Engineer: This site mixes exposed hydrophobic side chains with acidic, basic and neutral polar groups, so a binder has to cover the greasy parts without burying a charge unpaired. The target is dienelactone hydrolase endo-1,3,1,4-beta-D-glucanase from Exidia glandulosa HHB12029, and the design is a 69-residue helical minibinder.

The target sequence: MSLCKDCLVTARHEGTPAGGFQQIGGIDTYVSLPPAGTEYAKDKAVLFLTDVFGPRALHAQLLADDYARAGYQVYVPDYLNNDPVTEEMRATPGFDIMTDWGPRHTQAHTQPILDKVIDALRSERGIKTFGCTGYCFGGRYGVDLALSNTVASSVIAHPGLVTLDDFIALRKVSAAKFMIVSCEDDFSFGLELQAQVDEALNGWPNYERKFWKGCRHGFAVRADPKDDVARTAKEEAFGATVEWFKKTL

The starting binder: MRRRGRREFLEAAREFLRRYRAGRATREDFREMRRAFREAGLSDQAYWAVIDRADSESYERILERALRR

Computed backbone of the complex, before any changes:
């Protein structure tokens, strides 16, 4: 299998988003705030770093709303430059995400967009402390934000585009608290790489990894709600992430 | 499973990265480089991680990442 099929697999989600889009730093950003009457830290924010489907995908909006209900201001930047992987692309015969989409969404294309949103949140919205949660494609940026010490806490789930060297560097330069949500069947973050990362970060007090047996890449962000096993695992991963943020943000 | 030699792979990868940074890499160049990764026994993940960093890291570091797996 030469295609990243789990990167392209989605399931139909249902629900009404609680948040909405705003321009932040000139970038379309889905914003979800705690419900009215909820006490929360006004100077803290969670950056939700999407998979390849972007902030207009219902699965991303609903999960961002879940973090908001847990008491966090949640910002979901369109760091894909209004160019997410679409249904039409996926239906196109011979579409290959790594050749046909990936070159337009490298670090050099993506990070400057994310920087604009972060700078505006600091200067215009009074945010002083950031956490982030990154899924698949967004996992790479959860690592980068930790490497730059931009976030105090980073959670990445079934990350794509990461290498062992990233984690070796993380231990050397980052003060961020860092958690990995991982699973058994993940071609982008396989069992061997998981073990190598555990070895490289062994004894580092900032680091934790959690593991879901029987789950596949994408489970934490876009698990099929009608698959009870996958849905339960997604809920558990969300809970672990919130518990992490309670300790680290 | 016929593997491309390490030296051949490294030469192909360096030439691709030069074309890419000069703005001259075509869609066929990307496809050929992906095939070269497979022939060298490297995963599609390794290929994507290299492309993701092609603008921002030295050739030596990019290629070391690709071969470390």
């Amino acid at each position: 299998m030469s295609l990243c099929k789990d990167c392209l697999v989605t399931a139909r989600h249902e629900g009404t988003p609680a948040g909405g889009f705003q321009q932040i730093g000139g970038i379309d950003t889905y914003v979800s705030l705690p419900p009215a009457g909820t006490e929360y830290a006004k100077d803290k924010a969670v950056l939700f770093l999407t998979d390849v489907f972007g902030p207009r995908a219902l699965h991303a909006q609903l999960l961002a709303d879940d973090y908001a209900r847990a008491g966090y201001q949640v910002y979901v930047p369109d760091y894909l430059n209004n160019d997410p992987v679409t249904e039409e692309m996926r239906a196109t015969p011979g579409f290959d995400i790594m050749t046909d989409w990936g070159p337009r969404h490298t670090q050099a294309h993506t990070q400057p967009i994310l920087d604009k949103v972060i700078d505006a949140l600091r200067s215009e919205r009074g945010i002083k402390t950031f956490g982030c949660t990154g899924y698949c494609f967004g996992g790479r940026y959860g690592v980068d934000l930790a490497l730059s010490n931009t976030v105090a806490s980073s959670v990445i789930a079934h990350p794509g585009l990461v290498t062992l060297d990233d984690f070796i560097a993380l231990r050397k330069v980052s003060a961020a608290k860092f958690m990995i949500v991982s699973c058994e069947d993940d071609f982008s973050f396989g069992l061997e790489l998981q073990a190598q990362v555990d070895e490289a970060l062994n004894g580092w007090p900032n680091y934790e990894r959690k593991f879901w047996k029987g789950c596949r890449h994408g489970f934490a962000v876009r698990a099929d709600p009608k698959d009870d096993v996958a849905r339960t695992a997604k809920e558990e991963a969300f809970g672990a992430t919130v518990e992490w943020f309670k300790k680290t943000l | 499973m016929r593997r491309r030699g390490r030296r051949e792979f490294l030469e192909a990868a360096r030439e691709f990265l030069r074309r890419y940074r000069a703005g001259r890499a075509t869609r066929e160049d990307f496809r050929e480089m992906r095939r070269a990764f497979r022939e060298a026994g490297l995963s599609d993940q390794a290929y994507w991680a290299v492309i993701d960093r092609a603008d921002s890291e030295s050739y030596e570091r990019i290629l070391e990442r690709a071969l470390r797996r």

Analyst: Every structure and effect here is computed, with outcomes resting on how a predicted interface is rated, and none is measured. Each trial is compared with the parent, the best design up to that point.

Engineer: What happens with arginine 27 to glutamate and phenylalanine 30 to glutamate, in the binder's second helix?

Analyst: The modelled interface deteriorates severely. In the parent, Arg27 touches target Thr99 and forms a salt bridge with Asp100, while Phe30 rests against target Pro103. The variant cannot be placed reliably, so its contacts are unknown. Adding acids near Asp100 and removing a hydrophobic ring could both contribute.

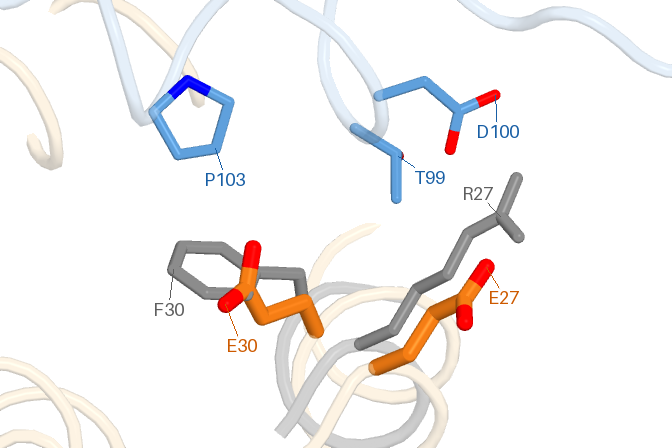
Arginine 27 and phenylalanine 30 to glutamate, laid onto the parent's pose near target Thr99, Asp100 and Pro103, with old side chains gray, new ones orange and target residues blue. Only one of the repeated predictions is pictured each time, with dashes for its possible hydrogen bonds; only those that persist from model to model count as bonds in the text.

Engineer: And lysine in the second helix with an amide in the third: arginine 34 to lysine and aspartate 52 to asparagine?

Analyst: The pair is predicted to strengthen binding, and this variant becomes the parent. Lys34 keeps the salt bridge to target Asp96 and the contact with Met98, and also reaches Thr99. Asn52 gives up aspartate's salt bridge to target Arg140, but keeps the backbone pairing with Gln107 and the Leu161 contact. It also touches Thr106 and hydrogen-bonds to the His105 backbone. An amide can donate as well as accept hydrogen bonds, which may suit exposed backbone. Binder Arg31 now pairs with target Asp100 too. Neither replacement can take the credit alone.

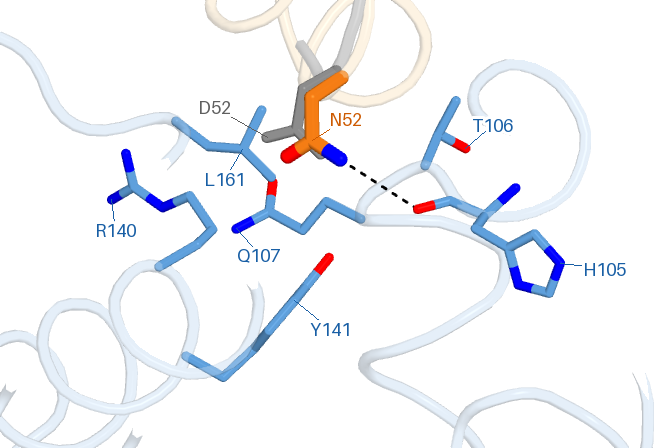
Aspartate 52 to asparagine, with target His105, Thr106, Gln107, Arg140 and Leu161.

Engineer: What about alanine 13 to valine, in the first helix?

Analyst: That is predicted to be damaging. Neither residue makes a lasting contact with the target, yet binder Arg31 loses its salt bridge to target Asp100. Branched valine may disturb the binder's own helices, though the contacts don't establish a cause.

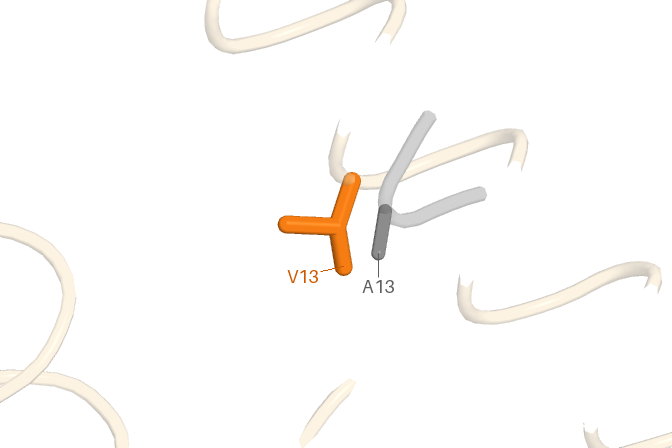
Alanine 13 to valine, with no target residue close enough to be drawn.

Engineer: How do tryptophan 48 to aspartate, in the third helix, and serine 56 to asparagine, in the following loop, fare?

Analyst: The modelled interface deteriorates. Trp48 spans a hydrophobic patch of target Ile97, Met98, Trp101 and Leu161. Asp48 keeps only Met98 from that patch and hydrogen-bonds to target Ser2 and the Leu3 backbone. Asn56 gains a hydrogen bond to target Gln107, where serine has no steady partner. The added polar bonds probably cannot repay the lost burial, although the effects are not separated.

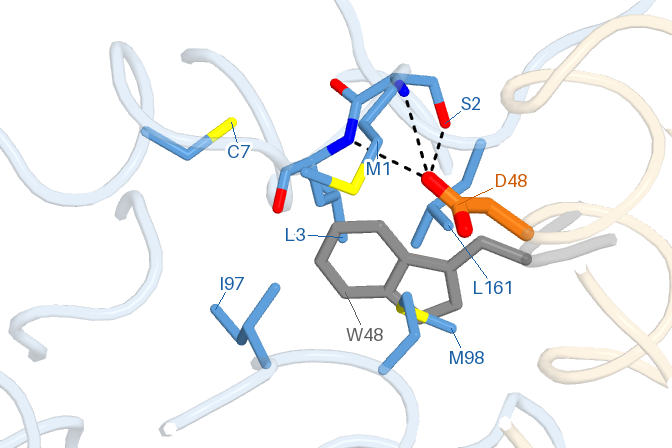
Tryptophan 48 to aspartate, with target Ser2, Leu3, Ile97, Met98 and Leu161.

Engineer: What of arginine 27 to glutamate with glutamine 45 to arginine, in the third helix?

Analyst: Predicted binding weakens sharply. Glu27 trades the salt bridge with target Asp100 for one with Arg104. Gln45 lies against target Phe187 and Ser188, whereas Arg45 hydrogen-bonds to the backbone of Val162 and Ser188. Both variants carrying Glu27 do badly, which suggests a preference for positive charge there, but each has a second replacement.

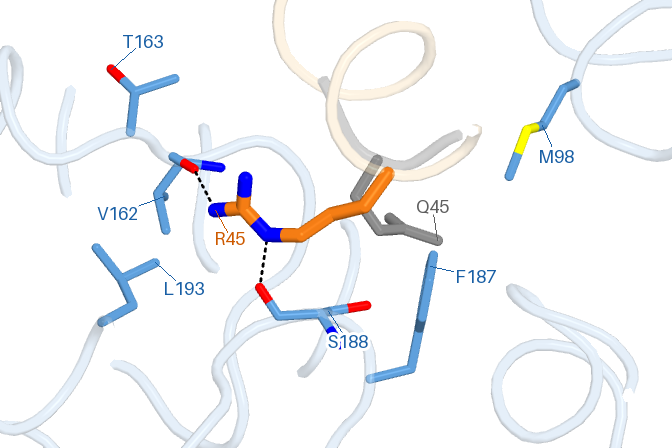
Glutamine 45 to arginine, with target Val162, Phe187 and Ser188.

Engineer: And serine 56 to arginine alone?

Analyst: It is predicted to weaken binding. Arg56 reaches target Gln107, which the parent's serine does not steadily touch, and no lost contact explains the decline. Gaining a contact does not guarantee a better model.

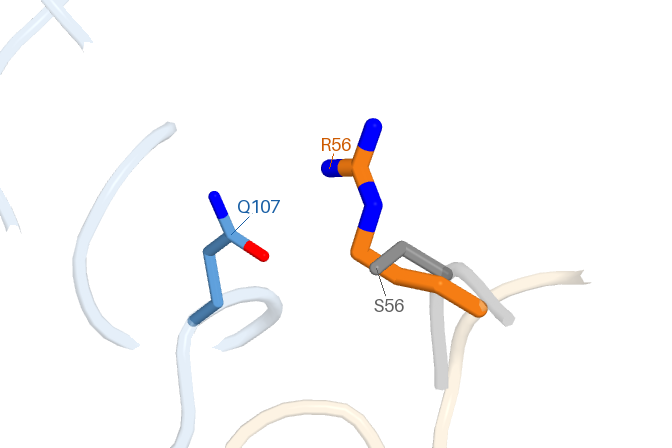
Serine 56 to arginine, with target Gln107.

Engineer: Suppose we take aspartate 44 to threonine, in the third helix, and serine 56 to glutamate?

Analyst: The modelled interface deteriorates greatly. Asp44 sits against target Met98, while Thr44 touches Ser2 instead, and Glu56 finds no regular partner. Binder Arg31 and Lys34 lose contact with target Thr99, and Arg31 with Asp100. The second helix seems to loosen its hold, through either replacement or both.

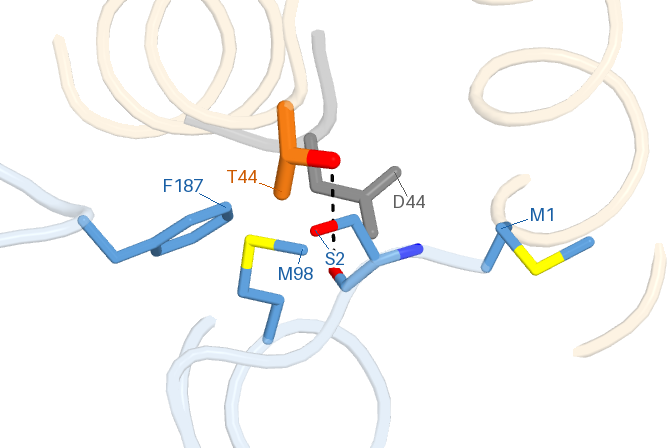
Aspartate 44 to threonine, with target Ser2, Met98 and Phe187.

Engineer: How about phenylalanine 30 to methionine and asparagine 52 to glutamine?

Analyst: Together they are predicted to be highly damaging. Met30 still touches target Thr99 and Pro103, as the ring does. The longer Gln52 reaches target Arg140 and hydrogen-bonds to Tyr141, but loses the His105 backbone bond. Binder Arg31 again parts from Thr99 and Asp100. Similar chemistry in a different shape may be enough to unsettle the fit.

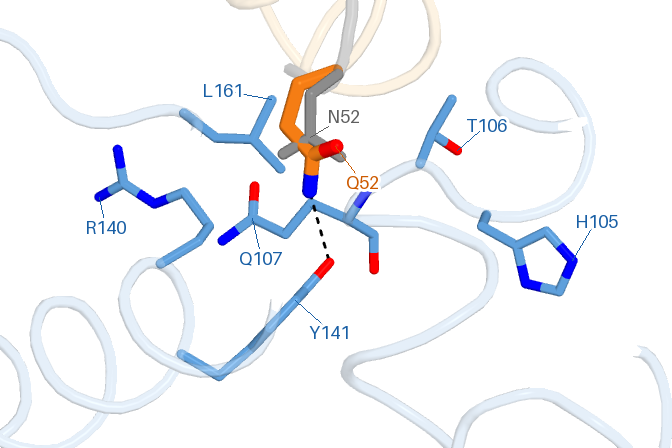
Asparagine 52 to glutamine, with target His105, Arg140 and Tyr141.

Engineer: What follows from lysine 34 to leucine and arginine 38 to aspartate, both in the second helix?

Analyst: Binding is predicted to weaken substantially. Leu34 keeps target Thr99, but loses Met98 and cannot form lysine's salt bridge with Asp96. Position 38 has no steady partner either way. Both replacements remove positive charge from a helix facing target aspartates, a plausible shared cause.

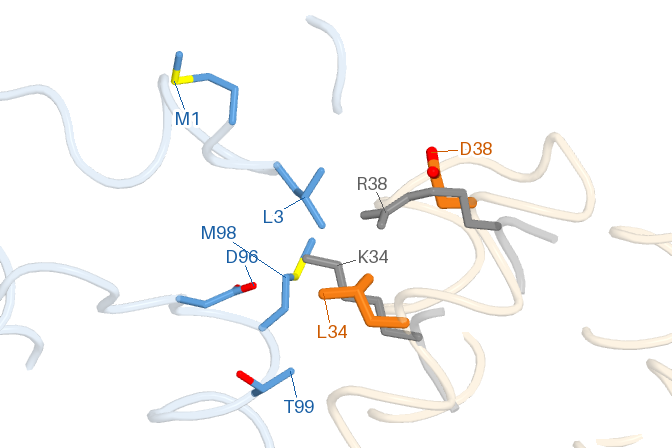
Lysine 34 to leucine and arginine 38 to aspartate, with target Asp96, Met98 and Thr99.

Engineer: And asparagine 52 to histidine with serine 56 to proline?

Analyst: The modelled interface deteriorates. His52 retains asparagine's partners and adds target Phe137, Arg140 and Tyr141, while Pro56 stays clear of the target. However, binder Lys34 and Tyr47 leave target Thr99, and binder Arg53 loses its salt bridge to Asp166. The ring may gain contacts at its neighbours' expense, or proline may distort the loop.

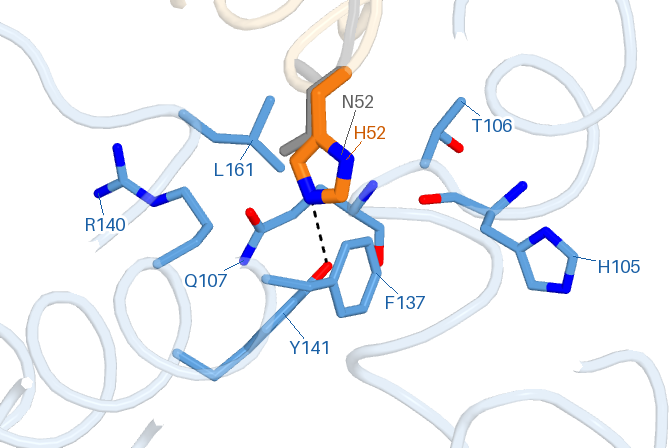
Asparagine 52 to histidine, with target His105, Gln107, Phe137, Arg140 and Tyr141.

Engineer: What about asparagine 52 to glutamine with its neighbour, arginine 53 to tyrosine?

Analyst: This is predicted to be severely damaging, and the complex is too uncertain for new contacts to be read. The parent's Arg53 lies near the like charge of target Arg140, but pairs with Asp166. Tyrosine would remove both the repulsion and the salt bridge. Since Gln52 appears in another poor variant, tyrosine cannot be singled out.

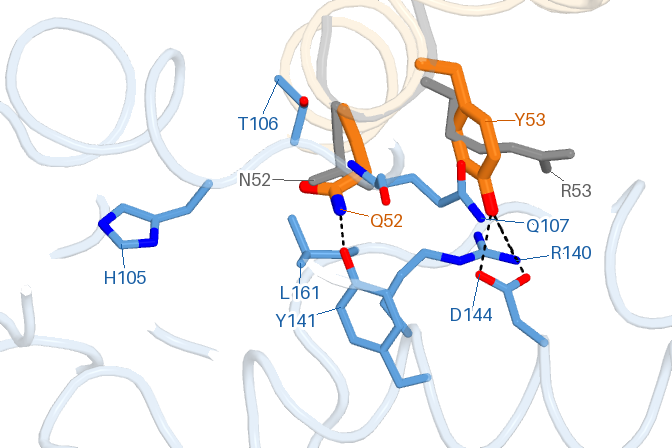
Asparagine 52 to glutamine and arginine 53 to tyrosine, with target Gln107, Arg140 and Leu161.

Engineer: How do aspartate 44 to asparagine and tyrosine 47 to tryptophan, on the third helix, compare with the parent?

Analyst: The modelled interface deteriorates markedly. Asn44 touches target Phe187 instead of Met98. Tyr47 covers target Met98 and Thr99, but Trp47 holds no lasting contact. With binder Arg31 and Lys34 also leaving Thr99, the binder appears to shift, perhaps because the larger ring fits poorly.

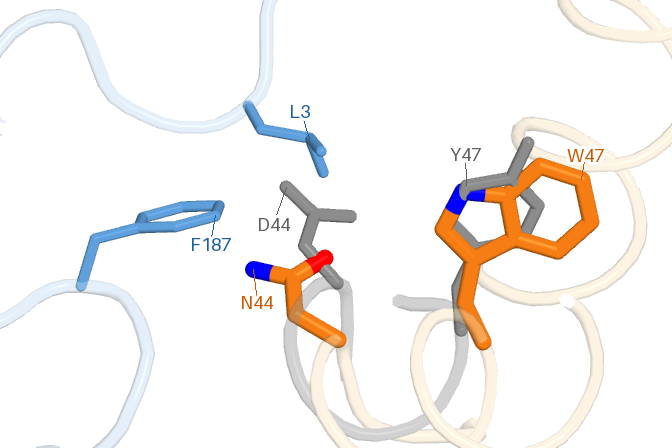
Aspartate 44 to asparagine and tyrosine 47 to tryptophan, with the old binder laid onto the new pose near target Leu3 and Phe187.

Engineer: And tyrosine 47 to arginine by itself?

Analyst: A large weakening of binding is predicted, with no dependable placement of the binder. This time the effect belongs to position 47. Tyrosine's flat ring probably suits target Met98 and Thr99 better than a flexible, charged chain does.

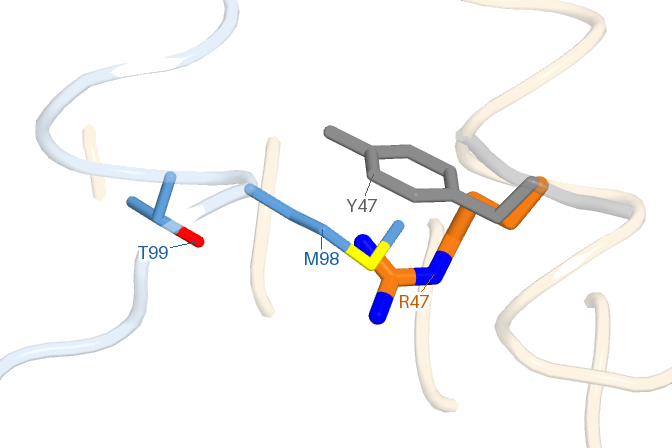
Tyrosine 47 to arginine, with target Met98 and Thr99.

Engineer: What does isoleucine 51 to glutamine do, on the same helix?

Analyst: It is predicted to be tolerated, with essentially no change, so the parent stays. Both side chains only graze target Thr106, which may be why polarity matters little here.

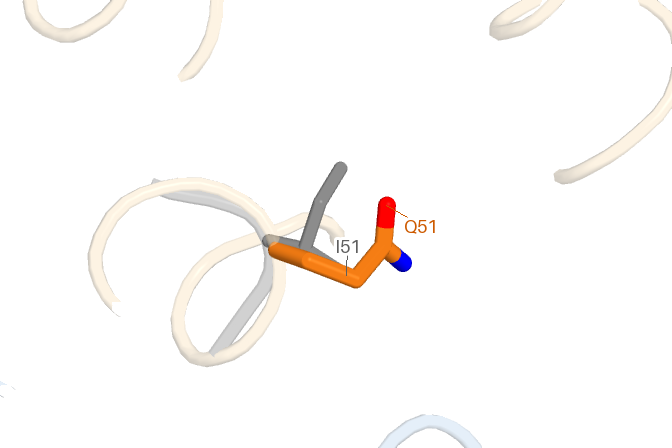
Isoleucine 51 to glutamine, with no target residue close enough to be drawn.

Engineer: What about phenylalanine 30 to leucine and asparagine 52 to arginine?

Analyst: The modelled interface deteriorates drastically, leaving no trustworthy arrangement to inspect. Leucine removes the ring from beside target Thr99 and Pro103. Arginine would put a long cation where Asn52 meets the target backbone, near target Arg140. Either could be responsible.

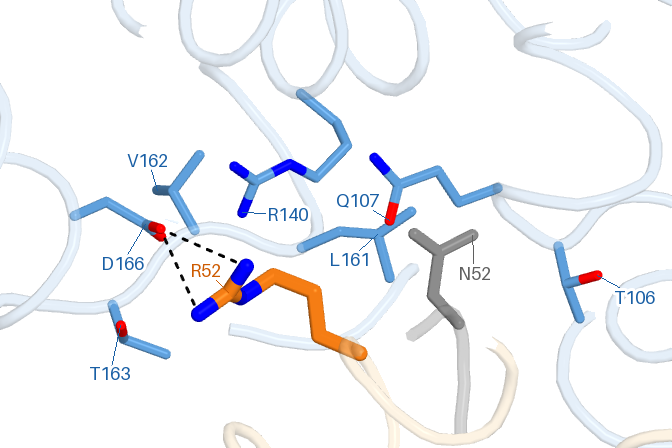
Asparagine 52 to arginine, with target Thr106, Gln107, Arg140 and Leu161.

Engineer: And phenylalanine 30 to isoleucine alone?

Analyst: That is predicted to be very damaging. Ile30 keeps target Thr99 but loses Pro103, and the salt bridges from binder Arg31 to Asp100 and Lys34 to Asp96 disappear. Hydrophobicity alone seems insufficient. Aromatic rings stack well against proline, and Phe30 may thereby position its helix, consistent with the poor variants carrying glutamate, methionine and leucine.

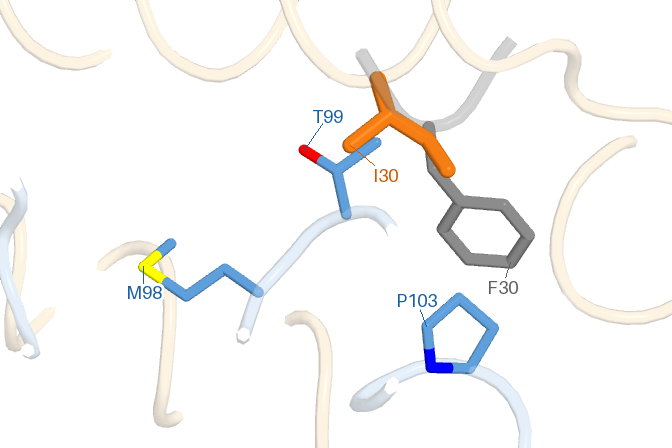
Phenylalanine 30 to isoleucine, with target Met98, Thr99 and Pro103.

Engineer: What happens with serine 58 to glutamate, in the loop before the fourth helix?

Analyst: It is predicted to be advantageous and is carried forward. Neither side chain steadily touches the target. Binder Asn52 switches its hydrogen bond from the target's His105 backbone to that of Gln107, and binder Arg53 now touches Gln107. Glutamate might stabilize the start of the fourth helix, but the contacts leave the cause open.

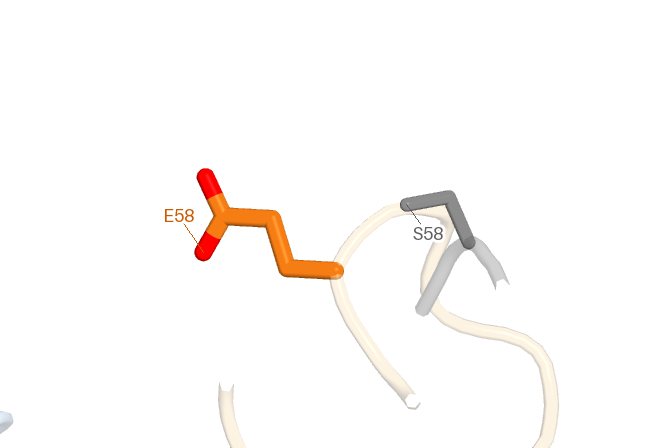
Serine 58 to glutamate, with no target residue close enough to be drawn.

Engineer: Which design comes out best overall?

Analyst: The one combining arginine 34 to lysine, aspartate 52 to asparagine and serine 58 to glutamate. Its modelled interface is greatly improved over the start and is predicted with confidence.

Its sequence: MRRRGRREFLEAAREFLRRYRAGRATREDFREMKRAFREAGLSDQAYWAVINRADSEEYERILERALRR

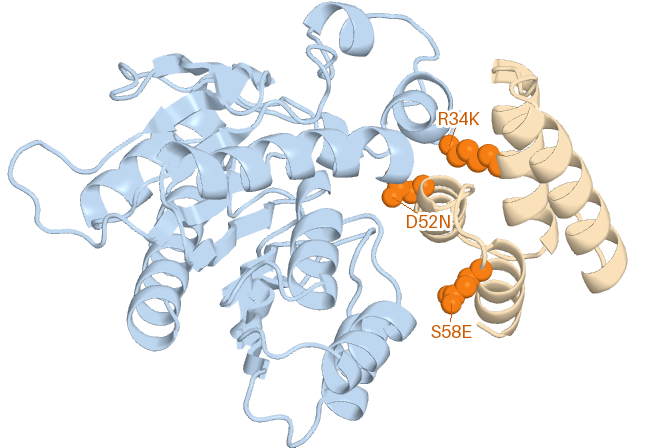
The whole final complex, with the target pale blue, the binder pale orange and side chains that differ from the start as orange spheres.

Engineer: So what does this target want from a binder?

Analyst: The predictions favor an aromatic core: binder Phe30 against target Thr99 and Pro103, Tyr47 over Met98 and Thr99, and Trp48 across Ile97, Met98, Trp101 and Leu161. Single replacements support the first two, while the evidence for Trp48 comes from a pair.

Around that core, they favor positive side chains facing target aspartates: binder Arg27 and Arg31 at Asp100, Lys34 at Asp96, Arg53 at Asp166, and Arg61 and Arg65 at Asp165. Compact Asn52 seems suited to the target backbone around Gln107, and Asp44 to its place by Ser2 and Met98, though neither is isolated. Away from the core, the models favor Ala13, Ser56 and Glu58, and accept glutamine at 51.

They argue against replacing the aromatic rings, making the second helix more acidic or enlarging residue 52. Above all, new contacts are a poor trade in these models when they cost the hold on the target's stretch from Asp96 to Pro103.